Nanobody substitutions against a bacterial phosphoglycerate mutase

The target is a bacterial 2,3-diphosphoglycerate-dependent phosphoglycerate mutase.

Target sequence: MSKLFIMRHAESEANQKNLLAGHQDFPLSAKGIADAESLAQLFLQNHAPPIAYCSPLVRALQTARPFVIPRPVPLIIDRRLIEQDIGIFAGKSYEDVEGDPLYEKDRTKRWDWLPPQGESYRMIAVRLTSFFKSLPADGPDCLVITHAVTMRVMSGLLNNTLPEYPSSIPKNGEIWEVDFHGLENIPSIKSLQFDSFAYMNSRA

Starting nanobody, numbered sequentially along the chain rather than by an antibody scheme: QVQLVESGGGLVQPGGRLRLSCAASGFTFSSSRMQWYRQSPGTERELVAAILLAIDSTDYGDSVKGRFTISRDNAKTTVYLEMNSLKPEDTATYYCSARVRRERYWGRGTQVTVSS

The two are predicted to dock like this:
Amino acid sequence: MSKLFIMRHAESEANQKNLLAGHQDFPLSAKGIADAESLAQLFLQNHAPPIAYCSPLVRALQTARPFVIPRPVPLIIDRRLIEQDIGIFAGKSYEDVEGDPLYEKDRTKRWDWLPPQGESYRMIAVRLTSFFKSLPADGPDCLVITHAVTMRVMSGLLNNTLPEYPSSIPKNGEIWEVDFHGLENIPSIKSLQFDSFAYMNSRA
Amino acid sequence: QVQLVESGGGLVQPGGRLRLSCAASGFTFSSSRMQWYRQSPGTERELVAAILLAIDSTDYGDSVKGRFTISRDNAKTTVYLEMNSLKPEDTATYYCSARVRRERYWGRGTQVTVSS
């Protein structure tokens, strides 16, 4: 068994502006940078994973820096951890997409819904399955820095509920502690709490 | 409530073929993980093959890779194990297993005997 610490990146400029980012490479906001530094200080008081995996998007890389540089530990960029490709909706506001007939608002249909030029939740589940299979069941503890929809699909995969829509959205900077023992086993998952940190909800 | 019924076992010569079936009922088939395990007398159960039905992700035990294939039929809520190039070492009771949410369920098993 190894502990995986799975984290949604801190607040990005897209989150701040209520935009769907997808694969558009929005950086962290000034608040997101400060929050990532604060979370890293709090997290590292009690946890020291010797390796980190990170989405290639800049907002994830910026979130990772304060967790990995001070010690330092290897940071492995893994494309399987990238956010949902939302295709033609990337960069649009949630207001703009609410009226678009191509945007799937019915959560029960999201599993196979393919945004034009994008990817479905099923496709995300495929690449995440590949990621978890590449981790040894008794390997080192890991930090994994990724995105909201990706973590939502991870929770469905780890809890064995797919293709049901995974209902909870992780907050920016939220960290899940996962007692991972391979995909054959159902892990315990808990959200880490830090008394001196105020999380911020944003849409995914 | 959950039922797993294996069939298709029997006696076969080395190099032969068999197809095992596991008919499943009492749960949502498409959201489960299905497995085949096997056990010989005096040994622990070992994983033979697994399938994650939501995405058709398959895994195999090292001793059966390339010889065995797991597959499914959603309409019949049935999982299959196609066994080729059978060896005396494959002689065992084969069990179907389902993991439904956090619970694991077992069938009663079917015997496969490979002997000359």
């Amino acid at each position: 068994m190894s502990k995986l610490f799975i984290m949604r990146h801190a607040e990005s400029e897209a989150n701040q502006k209520n935009l769907l980012a997808g694969h558009q490479d929005f950086p962290l906001s000034a608040k997101g940078i400060a929050d990532a530094e604060s979370l890293a200080q709090l997290f590292l008081q009690n946890h020291a994973p010797p390796i980190a995996y990170c989405s290639p998007l800049v907002r994830a890389l910026q979130t990772a820096r304060p967790f990995v540089i001070p010690r330092p530990v290897p940071l492995i960029i893994d494309r399987r951890l990238i956010e949902q490709d939302i295709g033609i909706f990337a960069g649009k506001s949630y207001e703009d997409v609410e009226g678009d007939p191509l945007y799937e608002k019915d959560r029960t249909k999201r599993w196979d819904w393919l945004p034009p030029q994008g990817e479905s939740y099923r496709m995300i589940a495929v690449r995440l399955t590949s990621f978890f299979k590449s981790l040894p069941a008794d390997g080192p503890d890991c930090l994994v820095i990724t995105h909201a929809v990706t973590m939502r699909v991870m929770s469905g995969l780890l809890n064995n509920t797919l293709p049901e829509y995974p209902s909870s959205i992780p907050k920016n900077g939220e960290i899940w502690e996962v007692d991972f023992h391979g995909l054959e086993n159902i892990p315990s998952i808990k959200s880490l709490q830090f008394d001196s940190f105020a999380y911020m909800n944003s849409r995914a | 409530q959950v039922q797993l019924v294996e069939s298709g076992g029997g006696l076969v010569q080395p190099g032969g073929r068999l197809r095992l079936s596991c008919a499943a009922s009492g749960f949502t088939f498409s959201s489960s993980r299905m497995q085949w395990y096997r056990q010989s007398p005096g040994t622990e159960r070992e994983l033979v093959a697994a399938i994650l039905l939501a995405i058709d992700s398959t895994d195999y035990g090292d001793s059966v890779k390339g010889r065995f294939t797991i597959s499914r039929d959603n309409a019949k809520t049935t999982v299959y194990l196609e066994m080729n190039s059978l060896k005396p070492e494959d002689t065992a009771t084969y069990y179907c297993s389902a993991r439904v949410r956090r619970e694991r369920y077992w069938g009663r098993g079917t015997q496969v005997t490979v002997s000359s």

All structures and binding outcomes here are computed predictions, not experimental measurements.

The nanobody mutant p.Leu52Arg/p.Ser57Leu ranks far worse than the starting design, which remains the reference. In the reference's CDR2, Leu52 grazes target Thr129 and Leu157, and Ser57 hydrogen-bonds to target Lys133. Leucine cannot make that bond, and arginine may fit poorly at 52, but the mutant has no reliable pose to test either idea.

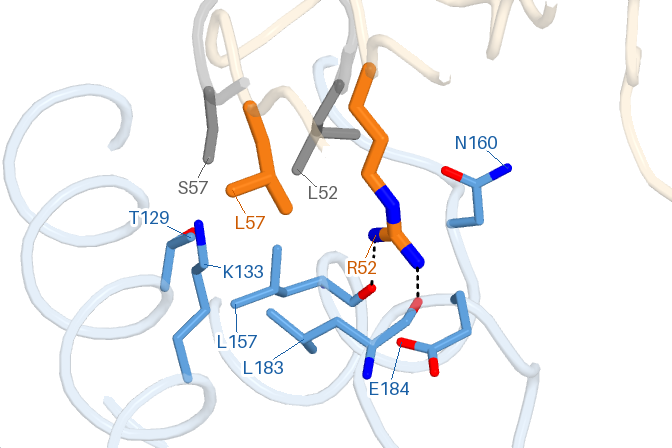
Close-up of p.Leu52Arg/p.Ser57Leu near target Thr129, Lys133 and Leu157, with old side chains gray, new ones orange and target residues blue. Each close-up shows one of several predicted models, with close polar atoms joined by dashes; the text follows the consensus of the predictions, so the two can differ.

p.Ser30Arg/p.Arg99Leu is a far better predicted binder and becomes the reference. In CDR3, Leu99 gives up arginine's hydrogen bond to the target Glu184 backbone but keeps its own backbone bond to target Asn160 and its packing against Ile186, a natural partner for leucine. Nanobody Arg102 gains hydrogen bonds to target Asn159 and the Pro187 backbone. In CDR1, Ser30 lightly touched target Leu162 and Pro163, whereas Arg30 has no stable contact. Neither substitution can be credited alone.

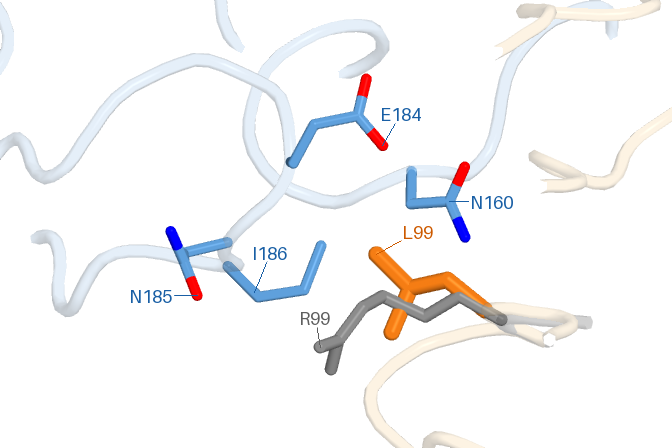
Close-up of p.Arg99Leu with target Asn160, Glu184 and Ile186.

With p.Ser32Asn/p.Ala54Ile/p.Val100Thr, the ranking is essentially unchanged and the reference stays. Like alanine, Ile54 in CDR2 packs against target Trp111 and bonds through its backbone to Arg122, but it reaches Pro163 instead of Leu162. Nanobody residues 32 and 100 make little or no contact before or after, and Arg102 loses its bond to target Pro187.

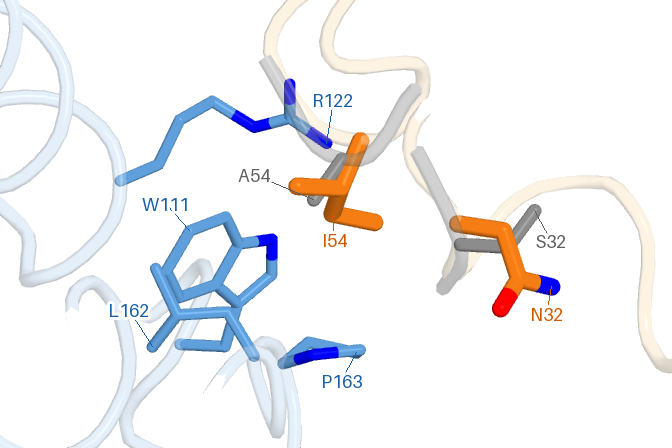
Close-up of p.Ser32Asn/p.Ala54Ile with target Trp111, Arg122, Leu162 and Pro163.

p.Gln35His/p.Ile55Gln/p.Leu99Ser ranks far worse and is discarded. In the reference, Gln35 hydrogen-bonds to target Glu184, Ile55 lies against target Trp111, Ala125, Val126 and Thr129, and Leu99 meets target Ile186. Polar side chains at 55 and 99 probably suit these largely nonpolar surfaces badly, although no dependable pose is obtained.

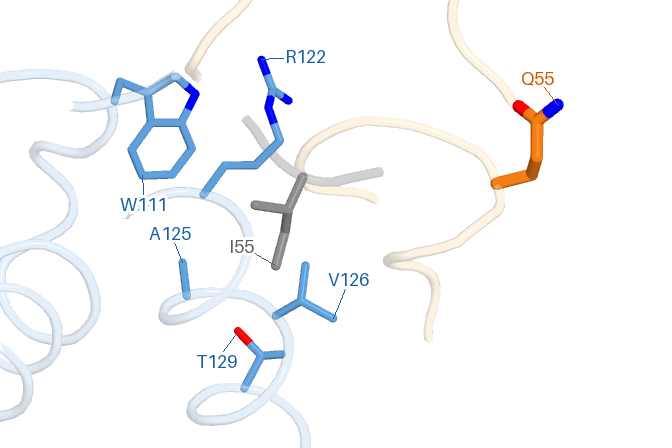
Close-up of p.Ile55Gln, laid onto the reference pose, with target Trp111, Ala125, Val126 and Thr129.

The mutant p.Ser32Asn/p.Ala54Ile ranks level with the reference and is not kept. Ile54 again rests on target Trp111 and Pro163, now without the bond to Arg122, while Asn32 brushes target Asn160. Nanobody Arg33 loses its hydrogen bond to target Asn160, and Arg101 its salt bridge to target Glu164, at no evident net cost.

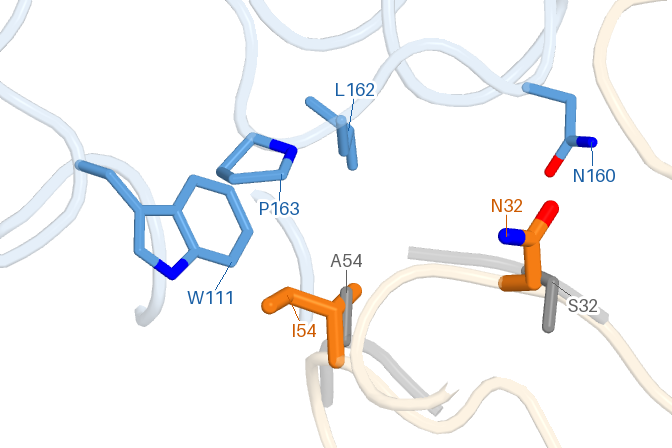
Close-up of p.Ser32Asn/p.Ala54Ile with target Trp111, Asn160, Leu162 and Pro163.

p.Arg33Met/p.Thr58Ile/p.Arg101Asp is a much poorer predicted binder and is dropped. The reference's Arg33, in CDR1, hydrogen-bonds to target Asn160 and the backbones of Leu157 and Leu183, which methionine's side chain cannot reproduce. Asp101 would put a negative charge where arginine pairs with target Glu164. Thr58 binds target Lys133 through its backbone, so its replacement is harder to judge. The mutant cannot be reliably placed.

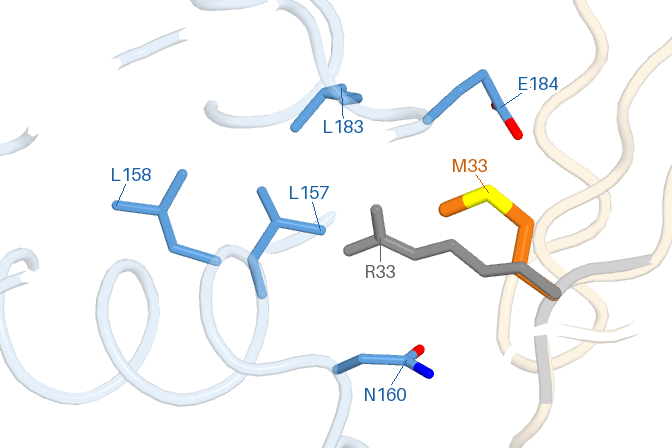
Close-up of p.Arg33Met, laid onto the reference pose, with target Leu157, Asn160 and Leu183.

p.Ser32Asn/p.Ser57Glu falls far below the reference and is rejected. Glu57 replaces serine's hydrogen bond to target Lys133 with a salt bridge and packs against target Thr129. However, nanobody Arg33 and Arg101 lose bonds to target Asn160, and the salt bridge to target Glu164 disappears. Since Asn32 was tolerated earlier, glutamate is the likelier cause, perhaps by shifting the nanobody.

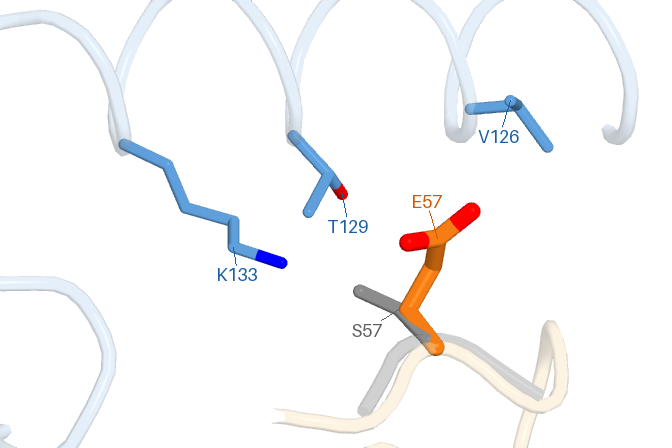
Close-up of p.Ser57Glu with target Val126, Thr129 and Lys133.

The CDR3 mutant p.Leu99His/p.Arg102Ser also ranks far worse, so the reference stands. Both original side chains pack against target Ile186, and Arg102 bonds to target Asn159 and the Pro187 backbone. Histidine is more polar than leucine and serine lacks arginine's reach, which may explain why no convincing pose emerges.

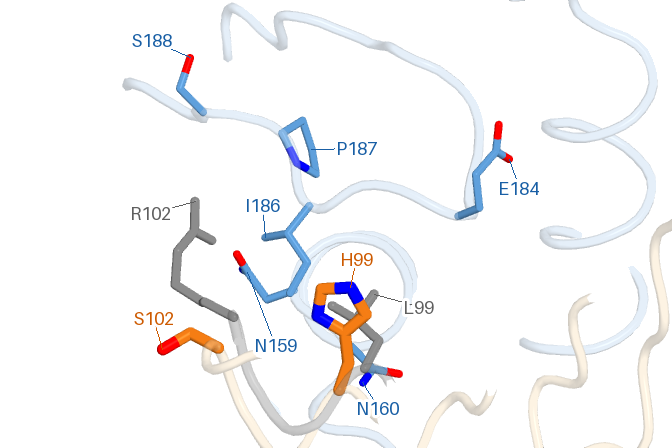
Close-up of p.Leu99His/p.Arg102Ser with target Asn159, Ile186 and Pro187.

p.Ala54Ile/p.Val100Thr/p.Glu103Thr ranks better and is carried forward as the reference. Ile54 trades target Leu162 for Pro163 while retaining Trp111 and the bond to Arg122. Thr100 only skims target Asn160, as valine did, residue 103 has no lasting contact in either form, and nanobody Arg102 loses its bond to target Pro187. The contacts do not explain the gain. An earlier neutral mutant shared Ile54 and Thr100, which suggests that Thr103, or the absence of Asn32, matters.

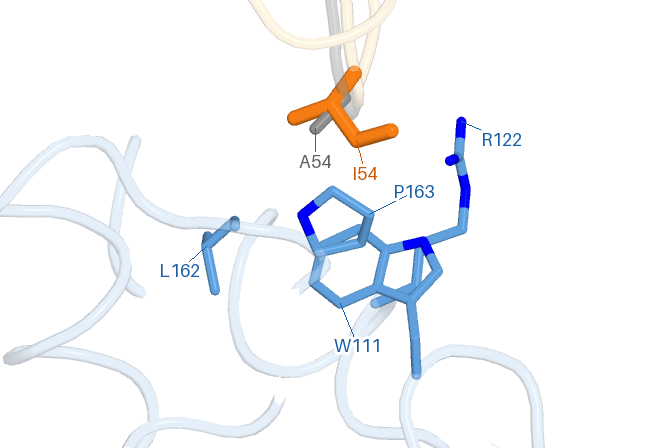
Close-up of p.Ala54Ile with target Trp111, Arg122, Leu162 and Pro163.

For p.Gln35His/p.Ile55Asp/p.Arg104Ser, the ranking is far worse and the reference is retained. Its Gln35 and Arg104 hydrogen-bond to target Glu184, the latter to the backbone. Aspartate at 55 would bring a charge against target Trp111 and Val126, where isoleucine packs, and this is probably costly. With no trustworthy pose, the effects cannot be separated.

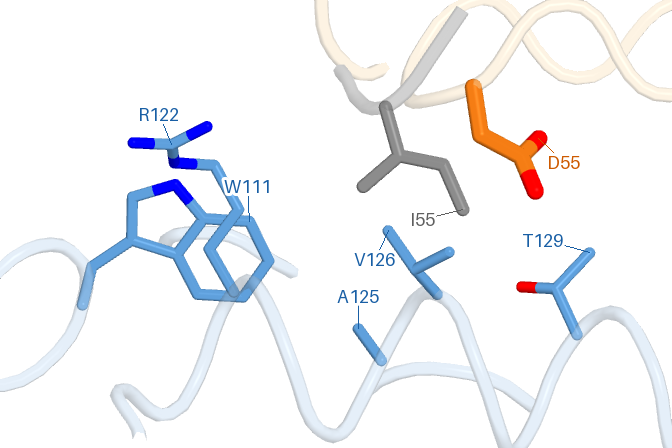
Close-up of p.Ile55Asp with target Trp111, Arg122, Ala125, Val126 and Thr129.

p.Arg33His/p.Ile54Arg/p.Leu99Ile is a far poorer predicted binder and is set aside. His33 keeps the bond to the target Leu183 backbone but loses those to Leu157 and Asn160. Nanobody Gln35 and Ala50 both lose target Glu184. Arg54 still packs against target Trp111 and Pro163 but no longer bonds to Arg122, whose charge it shares. Ile99 spreads across target Asn160 and Glu184 to Ile186, yet this broader packing apparently fails to compensate.

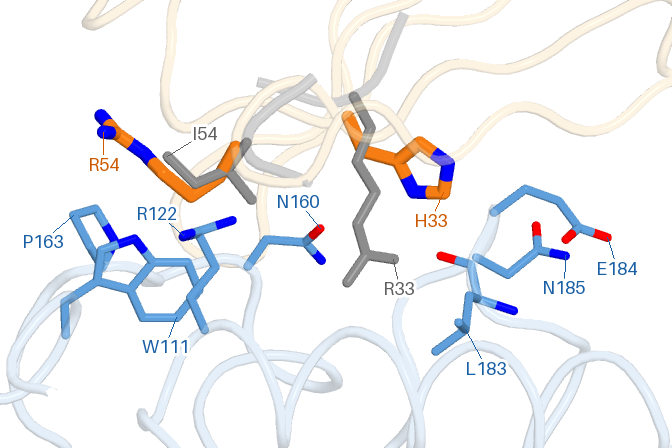
Close-up of p.Arg33His/p.Ile54Arg with target Trp111, Arg122, Asn160, Leu183 and Glu184.

p.Ala50Val/p.Thr58Ser/p.Arg101Val leaves the ranking about the same and is not adopted. Val50 still meets target Glu184, and Ser58 and Val101 preserve their backbone bonds to target Lys133 and Asn160, respectively. The salt bridge to target Glu164 goes, as do the bonds from nanobody Arg33 to target Asn160 and from Gln35 to target Glu184. New contacts from nanobody Leu52, Leu99 and Arg104 to target Leu183 and Asn185 may offset these losses.

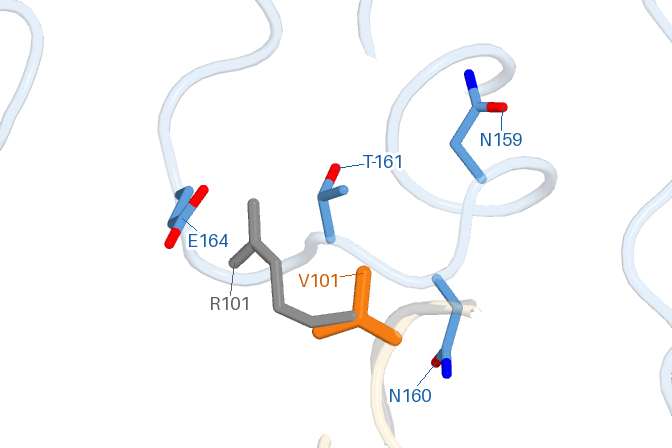
Close-up of p.Arg101Val with target Asn160, Thr161 and Glu164.

The mutant p.Arg33Phe/p.Ser57Ala ranks worse and is not retained. Phe33 packs against target Leu183 and Glu184, but its ring offers none of arginine's hydrogen bonds, and nanobody Gln35 and Ala50 again lose target Glu184. Ala57 lacks the hydroxyl that bound target Lys133 and merely grazes Thr129. Either polar loss could contribute.

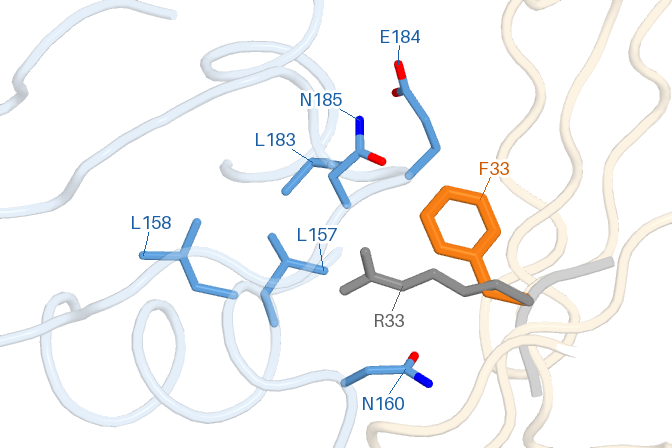
Close-up of p.Arg33Phe with target Leu157, Asn160, Leu183 and Glu184.

p.Arg33Leu/p.Gln35Arg ranks much worse, leaving the reference in place. Leucine cannot supply arginine's bonds to target Leu157, Asn160 and Leu183. Arg35 could in principle pair with target Glu184, glutamine's partner, but no credible pose is found, suggesting that a nearby positive charge does not make up for losing nanobody Arg33.

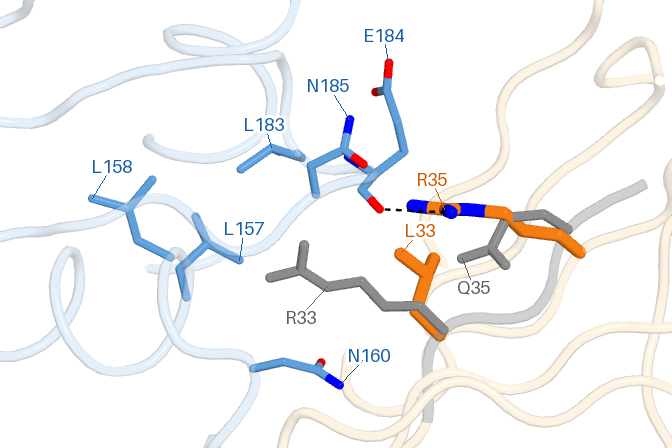
Close-up of p.Arg33Leu/p.Gln35Arg with target Leu157, Asn160, Leu183 and Glu184.

p.Arg33Tyr/p.Arg101Lys is a much poorer predicted binder and is discarded. Despite its hydroxyl, Tyr33 only packs against target Leu183 and Glu184, and nanobody Gln35 and Ala50 lose the latter contact. Lys101 retains the salt bridge to target Glu164 but not the backbone bond to Asn160. Conserving that charge pair is evidently not enough.

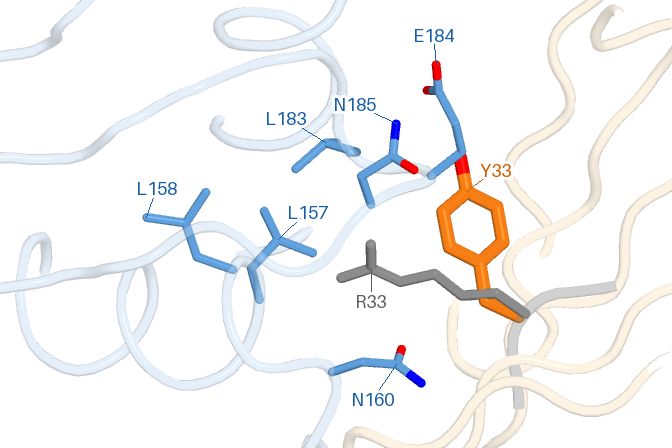
Close-up of p.Arg33Tyr with target Leu157, Asn160, Leu183 and Glu184.

With p.Arg33Tyr/p.Leu99Arg/p.Thr100Val, the nanobody ranks worse and the reference is kept. Tyr33 repeats the same packing and losses, while Val100 remains marginal. Arg99 adds hydrogen bonds to the backbones of target Leu158, Leu183 and Asn185, and nanobody Arg102 regains target Pro187, though Arg101 loses its bond to target Asn160. Arg99 may partly stand in for the missing Arg33.

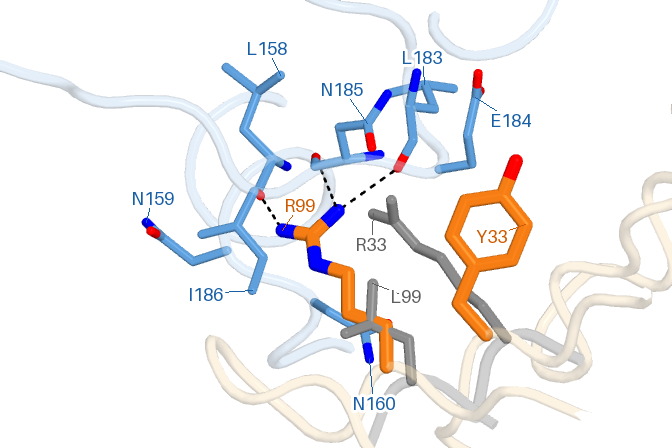
Close-up of p.Arg33Tyr/p.Leu99Arg with target Leu158, Leu183, Glu184 and Asn185.

p.Ser31Ile/p.Ile54Ala/p.Leu99Arg ranks far worse and is dropped. Ile31 gives up serine's faint contacts with target Asn160, Leu162 and Pro163. Ala54 returns to target Leu162 without the bond to Arg122, and Arg99 only packs against target Ile186. Nanobody Arg33 and Arg101 lose bonds to target Leu157 and Asn160, respectively, and nanobody Asp59 approaches the like-charged target Glu184. Together these changes suggest a less favorable seating.

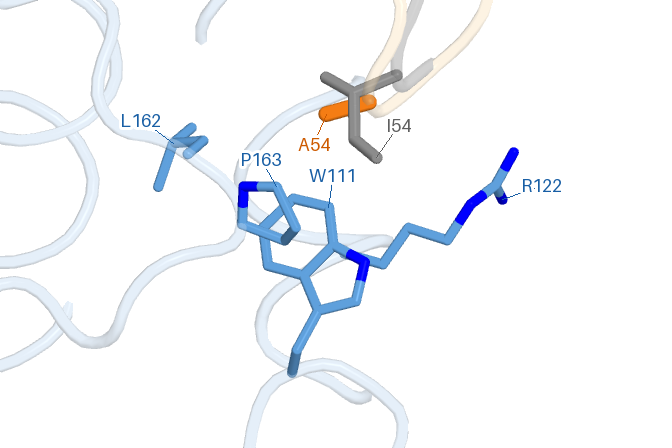
Close-up of p.Ile54Ala with target Trp111, Arg122, Leu162 and Pro163.

The CDR1 mutant p.Phe29Ser/p.Ser31Ile is a better predicted binder and becomes the reference. Neither new residue holds a stable target contact, nor did Phe29, and Ser31 touched only lightly. Nanobody Arg30 now packs against target Pro163 and Ser32 against target Asn160, while Arg33 shifts its packing from target Asn160 to Leu183 and Ile55 loses target Ala125 and Thr129. The benefit is presumably indirect, through the shape of the loop.

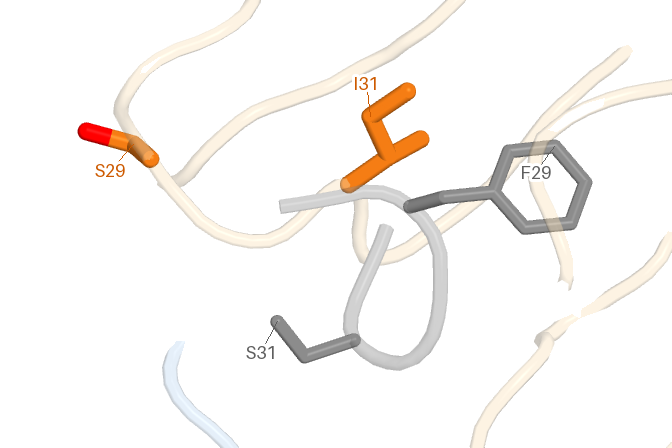
Close-up of p.Phe29Ser/p.Ser31Ile, with the previous nanobody laid onto the new pose and no target residue near enough to draw.

This mutant is the best overall, ranking far better than the start with a confidently predicted interface. It carries p.Phe29Ser/p.Ser30Arg/p.Ser31Ile/p.Ala54Ile/p.Arg99Leu/p.Val100Thr/p.Glu103Thr.

Final sequence: QVQLVESGGGLVQPGGRLRLSCAASGFTSRISRMQWYRQSPGTERELVAAILLIIDSTDYGDSVKGRFTISRDNAKTTVYLEMNSLKPEDTATYYCSALTRRTRYWGRGTQVTVSS

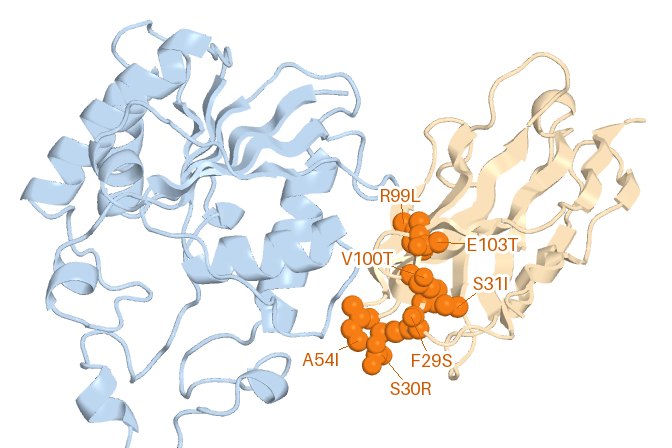
The whole final complex, with the target pale blue, the nanobody pale orange and side chains that differ from the start as orange spheres.

The predictions favor arginine at nanobody position 33, where it bonds to target Asn160 and the Leu157 and Leu183 backbones and, in the final design, forms a salt bridge with Glu184. Every mutant replacing it ranks worse, although each carries other substitutions. Nanobody Gln35, Leu47, Ala50 and Arg104 complete the surroundings of target Glu184.

They also favor nonpolar packing, with nanobody Ile54 and Ile55 against the target surface around Trp111, and Leu99 against target Ile186. Nanobody Arg102 supplies the reach to bond to target Asn159 and Pro187. Nanobody positions 58 and 101 bond through their backbones and tolerate serine and valine, respectively, so the salt bridge to target Glu164 appears dispensable.

On this evidence, the changes to avoid in the nanobody are replacing Arg33, Gln35 or Ser57, putting polar or charged side chains at 55 or 99, and placing an acid at 101. A new salt bridge does not guarantee a better predicted binder, whereas loop positions with little direct target contact are worth varying.